A phenylalanine in a loop near the amino terminus is the landmark of this site on an Ogr/Delta-type zinc finger domain-containing protein from Sphingobacteriaceae. The binder is a nanobody, numbered sequentially along its chain. All structures and binding effects below are model predictions, and experiments might show otherwise.

Target sequence: MTYNIQPEFDCRACVKCGQRPVVEQVKKLYKIKCLNKDCNNAVGGTILNFLKWNELNKPRENTNRKEDNDAIKRTA

Starting nanobody: QVQLVESGGGLVQAGGSLTLSCVASGRTSGRAFQGWFRQAPGKEREFVAAIIRVIGITNYADSVKGRFTISRDDAKNTVYLQMNSLKPEETAVYYCAAARPYGGPNSEEYVPYWGQGTQVTVSS

Initially, the binder's CDR2 does much of the contacting. Arg53 and Val54 lie against target Phe9, and Val54 also meets Phe50 and forms a backbone hydrogen bond with Gln6. Ile55 and Ile57 rest on the target's Tyr3, while Ile52 and Asn59 engage its Tyr30. In CDR3, Tyr102 and Tyr110 reach target Leu51 and Ile47, respectively. Each variant is compared with the parent sequence, the best design up to that point.

## R53Y and I55W

These CDR2 mutations are predicted to impair binding. The variant cannot be placed reliably on the target, so its contacts are unknown. Aromatic rings may fit poorly where Arg53 meets target Phe9 and Ile55 meets Tyr3 and Val23. The parent stays.

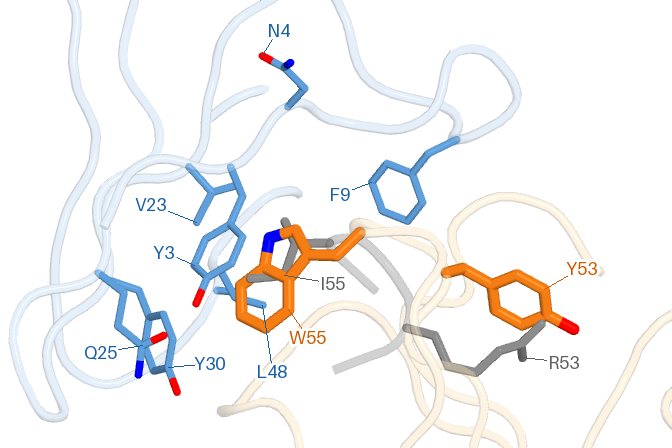
I55W and R53Y near target Tyr3, Phe9 and Val23, with old side chains gray, new ones orange and target residues blue. In every panel, a dashed line is a polar contact in that particular model; the discussion ignores those that don't recur across predictions.

## G30M, R31L, P101L and G104S

Together, these mutations are predicted to improve binding. The binder shifts, and Met30 in CDR1 reaches target Phe9 and Asp10, where glycine had no lasting contact. In CDR3, Leu101 turns proline's glancing contacts into packing against target Phe9, Phe50 and Leu51, with a backbone hydrogen bond to Phe50. Leu31 makes no lasting contact, and Ser104 only grazes the target. Better coverage of a hydrophobic patch is the likely explanation, and all four enter the parent sequence.

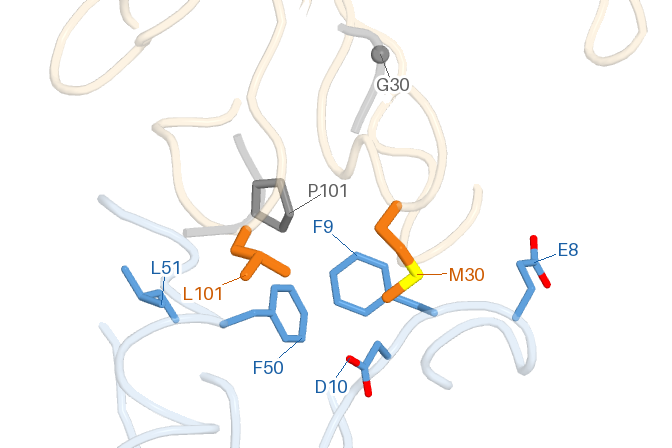
P101L and G30M with target Phe9, Asp10, Phe50 and Leu51.

## I57A and G103P

Predicted binding is impaired by this pair, and no dependable model of the complex emerges. Alanine offers target Tyr3 less surface than Ile57 does. Proline lacks an amide hydrogen and stiffens CDR3, which could disrupt Gly103's backbone hydrogen bond with target Leu48. Neither mutation is kept.

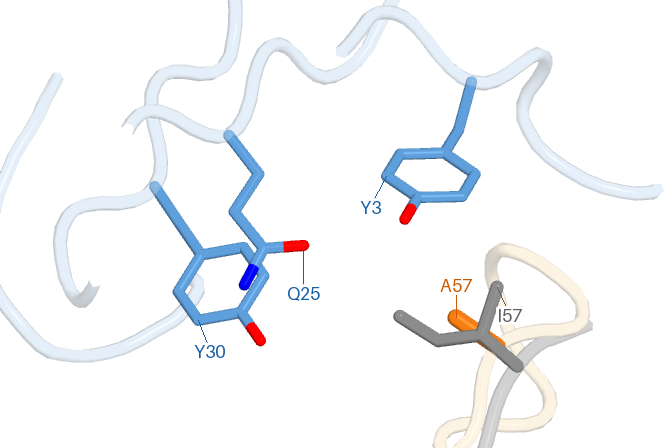
I57A beside target Tyr3, Gln25 and Tyr30.

## M30I and P105F

This variant is also predicted to impair binding. Shorter, branched Ile30 only brushes target Phe9, and Phe105 gives up the packing that proline makes against target Tyr30 and Leu48. As the binder moves, its Asn59 and Tyr102 lose their partners too. Greasy side chains seem to need the right shape here, and the parent is retained.

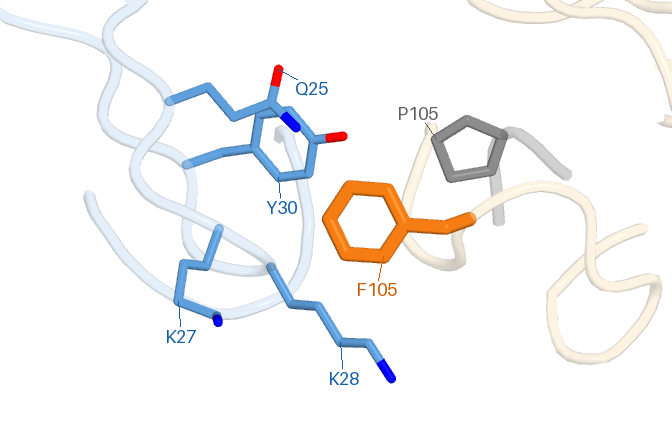
P105F near target Lys28 and Tyr30, with the old binder laid onto the new pose.

## A32V and G103R

With A32V in CDR1 and G103R in CDR3, binding is predicted to improve. Val32 nestles against target Phe9 and Leu48, whereas alanine merely skimmed Phe9. Arg103 trades glycine's backbone bond for packing on target Thr46 and Ile47, plausibly through its long aliphatic stem.

The binder resettles: Ser29 gains a backbone hydrogen bond with target Asp10, and Met30 moves onto Phe50 and Leu51. Some contacts of binder Asn59, Leu101 and Tyr102 are lost in exchange. This variant becomes the parent.

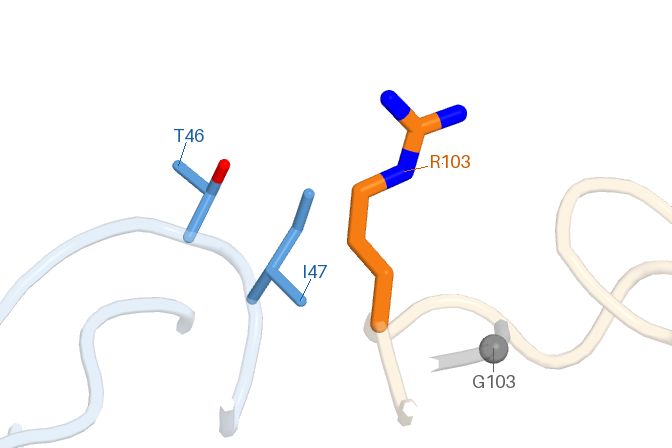
G103R beside target Thr46 and Ile47, with the old binder laid onto the new pose.

## S29H and R53F

These mutations are predicted to impair binding severely. His29 loses serine's backbone bond with target Asp10, while Phe53, like the arginine it replaces, makes only faint contact. In the shifted complex, binder Met30 slips from target Phe50 and Leu51 onto Phe9, and Val32 leaves Phe9. A displaced CDR1 may explain the cost, and both mutations are dropped.

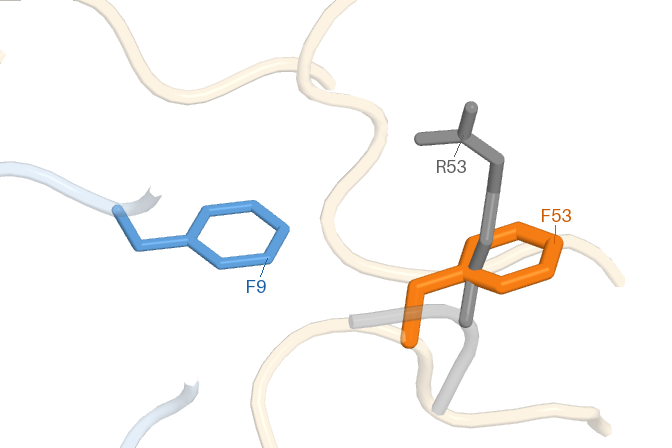
R53F near target Phe9, with the old binder laid onto the new pose.

## I55L and Y102E

A large impairment of binding is predicted for this pair. The binder docks differently, with Leu55 keeping target Tyr3 and Val23 and adding Tyr30 and Leu48. Glu102, however, loses both tyrosine's packing on target Tyr30 and its backbone bond with Leu48. A carboxylate is probably a poor substitute for a ring on this nonpolar surface. The parent stands.

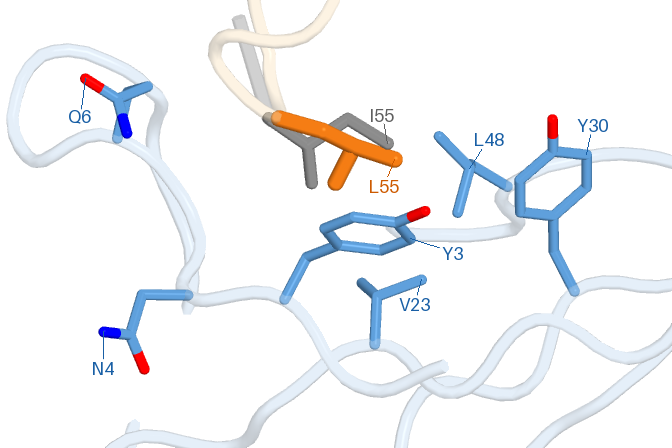
I55L among target Tyr3, Val23, Tyr30 and Leu48.

## V54I and I57Y

Enlarging these CDR2 residues is predicted to impair binding sharply, leaving no credible docked arrangement. In the parent, which is kept, Val54 sits among target Ile5, Phe9 and Phe50 while bonding to the Gln6 backbone. Even an extra methylene could crowd that niche, and tyrosine may be too bulky beside target Tyr3.

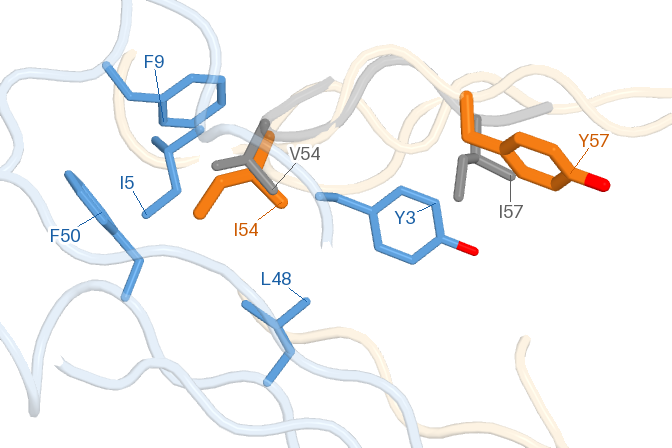
V54I and I57Y with target Tyr3, Ile5, Phe9 and Phe50.

## I57M and Y110I

Here too, binding is predicted to be greatly impaired. Flexible Met57 only skims target Tyr3, and Ile110 no longer holds Ile47 as tyrosine does. The binder shifts, and its CDR1 loses contacts with target Asp10, Leu48 and Leu51. Loosening both CDR2 and CDR3 may unsettle the whole interface, and the variant is set aside.

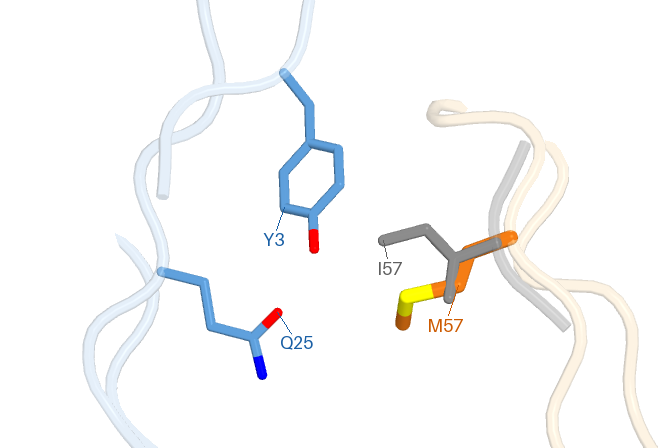
I57M beside target Tyr3 and Gln25.

## M30G and G56D

The prediction for this pair is impaired binding. Asp56 gains packing against target Gln6, which glycine hardly reached, but removing the Met30 side chain uncovers target Phe50 and Leu51. Binder Ser29, Val32 and Asp74 also lose contacts. The gain in CDR2 apparently cannot offset these losses, so the parent is unchanged.

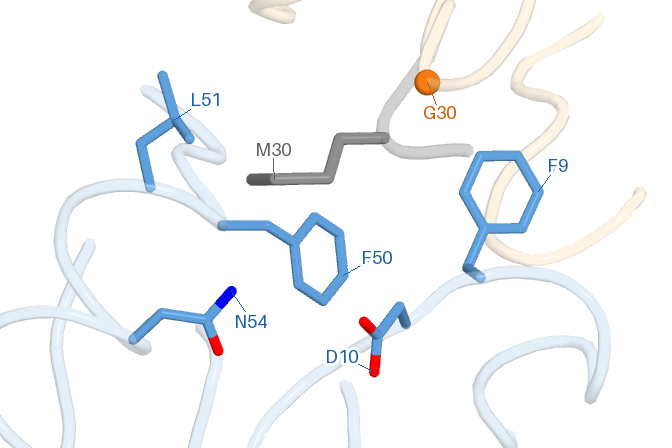
M30G near target Phe9, Phe50 and Leu51.

## G56M, L101E, R103M and Y110N

This combination is predicted to impair binding. Met56 lies against target Gln6, but CDR3 loosens: Glu101 and Met103 only brush the target stretch around Ile47, and Asn110 lets go of it. Binder Ser29 and Met30 lose their contacts as well. Charged or short polar groups probably suit this greasy stretch poorly. None of the mutations is adopted.

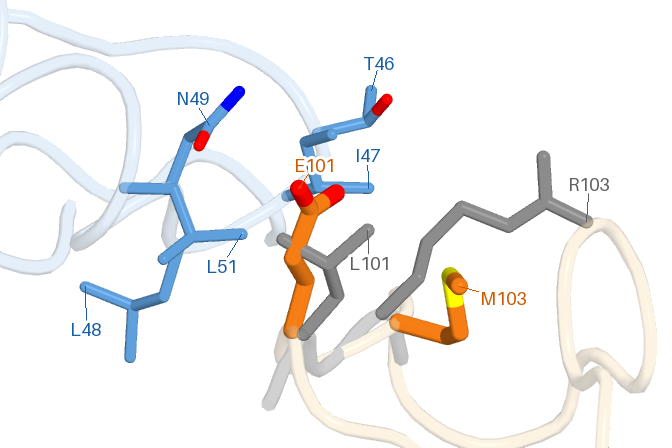
L101E and R103M along target Thr46, Ile47, Leu48, Asn49 and Leu51.

## M30D and Y102G

Binding is predicted to be strongly impaired, and the variant has no trustworthy placement. Aspartate puts a charge where Met30 covers target Phe50 and Leu51, and glycine removes the ring resting on target Tyr30. Either could be costly, and the parent remains.

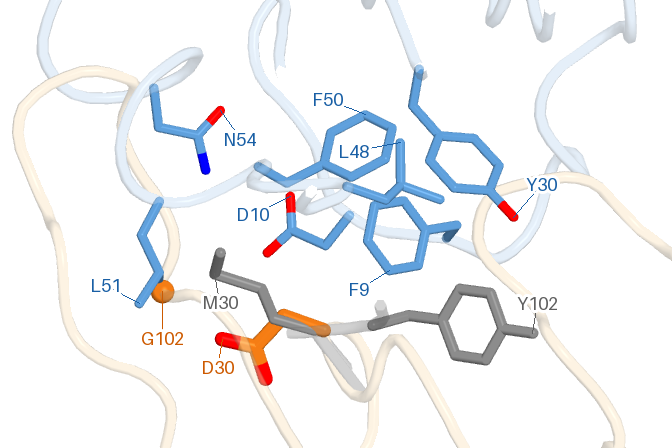
M30D and Y102G with target Tyr30, Leu48, Phe50 and Leu51, the variant laid onto the earlier design's pose.

## G56N and R100L

These mutations are predicted to improve binding. Asn56 rests on target Gln6, and Leu100 replaces a scarcely engaged arginine with hydrophobic packing on Leu51. Binder Leu101 joins it there, while Met30 leaves target Phe50 and Leu51 for Asp10. Aspartate and methionine at position 56 also reached Gln6 in poorer variants, so that contact alone does not ensure a gain. Both mutations pass into the parent.

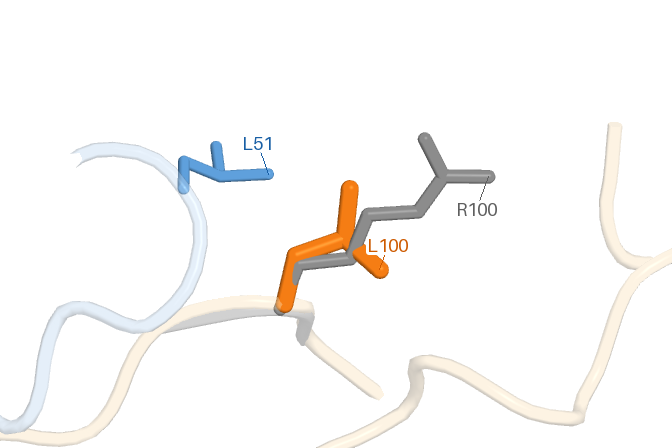
R100L beside target Leu51.

## R53L and P112D

An improvement in binding is predicted for this pair. Leu53, like arginine, only grazes the target, and CDR3 position 112 has no lasting contact before or after. The contacts do not explain the gain, but both mutations are carried forward.

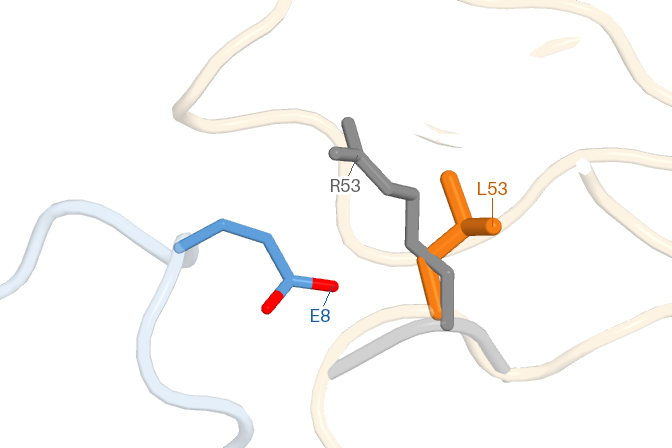
R53L near target Glu8.

## I52V and R103Q

This variant is predicted to leave binding essentially unchanged. Val52 gives up a faint contact with target Tyr30, while Gln103 preserves the packing on Ile47 and adds a hydrogen bond to Thr46. A positive charge therefore seems dispensable at binder position 103. The parent is kept.

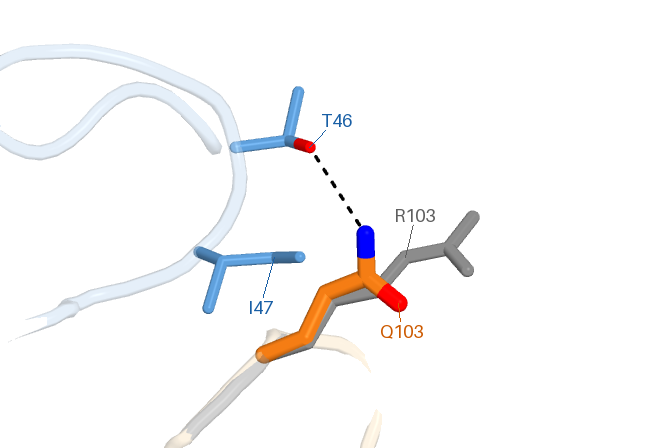
R103Q beside target Thr46 and Ile47.

## I57V and N106D

The pair is predicted to improve binding. Val57 maintains contact with target Tyr3, suggesting that a compact, branched side chain suffices where alanine, tyrosine and methionine accompanied losses. Asp106 stays clear of the target, as asparagine did, but binder Arg103 gains packing on Thr46. These small changes leave the cause uncertain. Both mutations are retained.

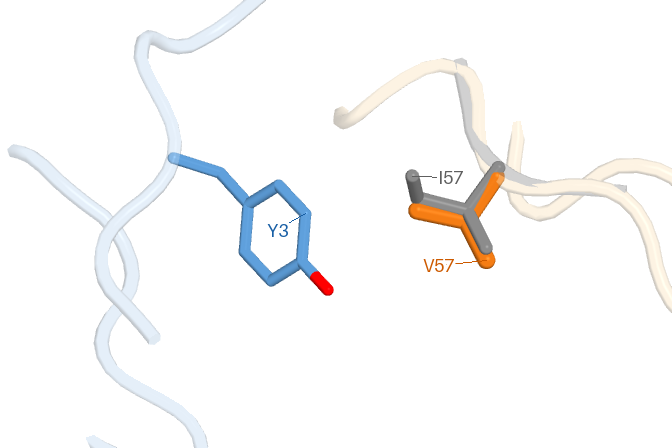
I57V beside target Tyr3.

## What the target favors

That last variant is the best overall, with a confidently modelled interface and predicted binding far better than at the start.

Final nanobody: QVQLVESGGGLVQAGGSLTLSCVASGRTSMLVFQGWFRQAPGKEREFVAAIILVINVTNYADSVKGRFTISRDDAKNTVYLQMNSLKPEETAVYYCAAALLYRSPDSEEYVDYWGQGTQVTVSS

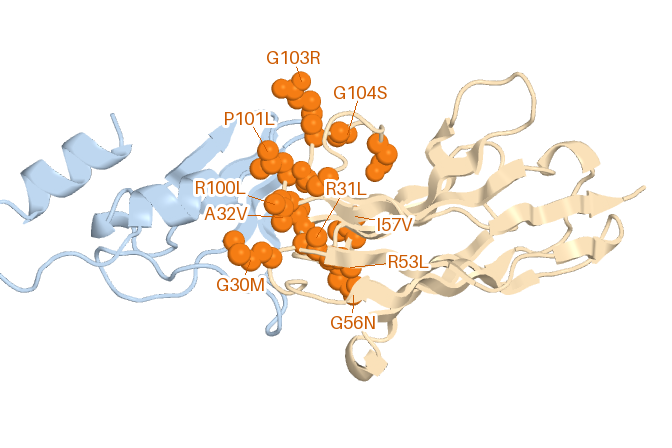
The final complex, with the target pale blue, the binder pale orange and side chains that differ from the start as orange spheres.

The predictions favor compact aliphatic side chains on the target's hydrophobic surface: binder Val32 and Val54 around Phe9, and Ile55 and Val57 on Tyr3. In CDR3, they favor Leu101 against target Ile47 and Leu51, aromatic rings at 102 and 110 for Tyr30 and Ile47, and a long polar residue at 103 for Thr46. Backbone hydrogen bonds from binder Ser29, Val54 and Tyr102 to target Asp10, Gln6 and Leu48 hold the loops in register. Framework Arg72 forms a salt bridge with target Glu8, although binder Asp74 places a like charge nearby.

Because mutations always come in groups, individual preferences remain inferences. With that caveat, the predictions favor keeping methionine at binder position 30 and avoiding aromatic rings at 53, 55 and 57, extra bulk at 54, proline at 103, and acidic residues at 30, 101 and 102.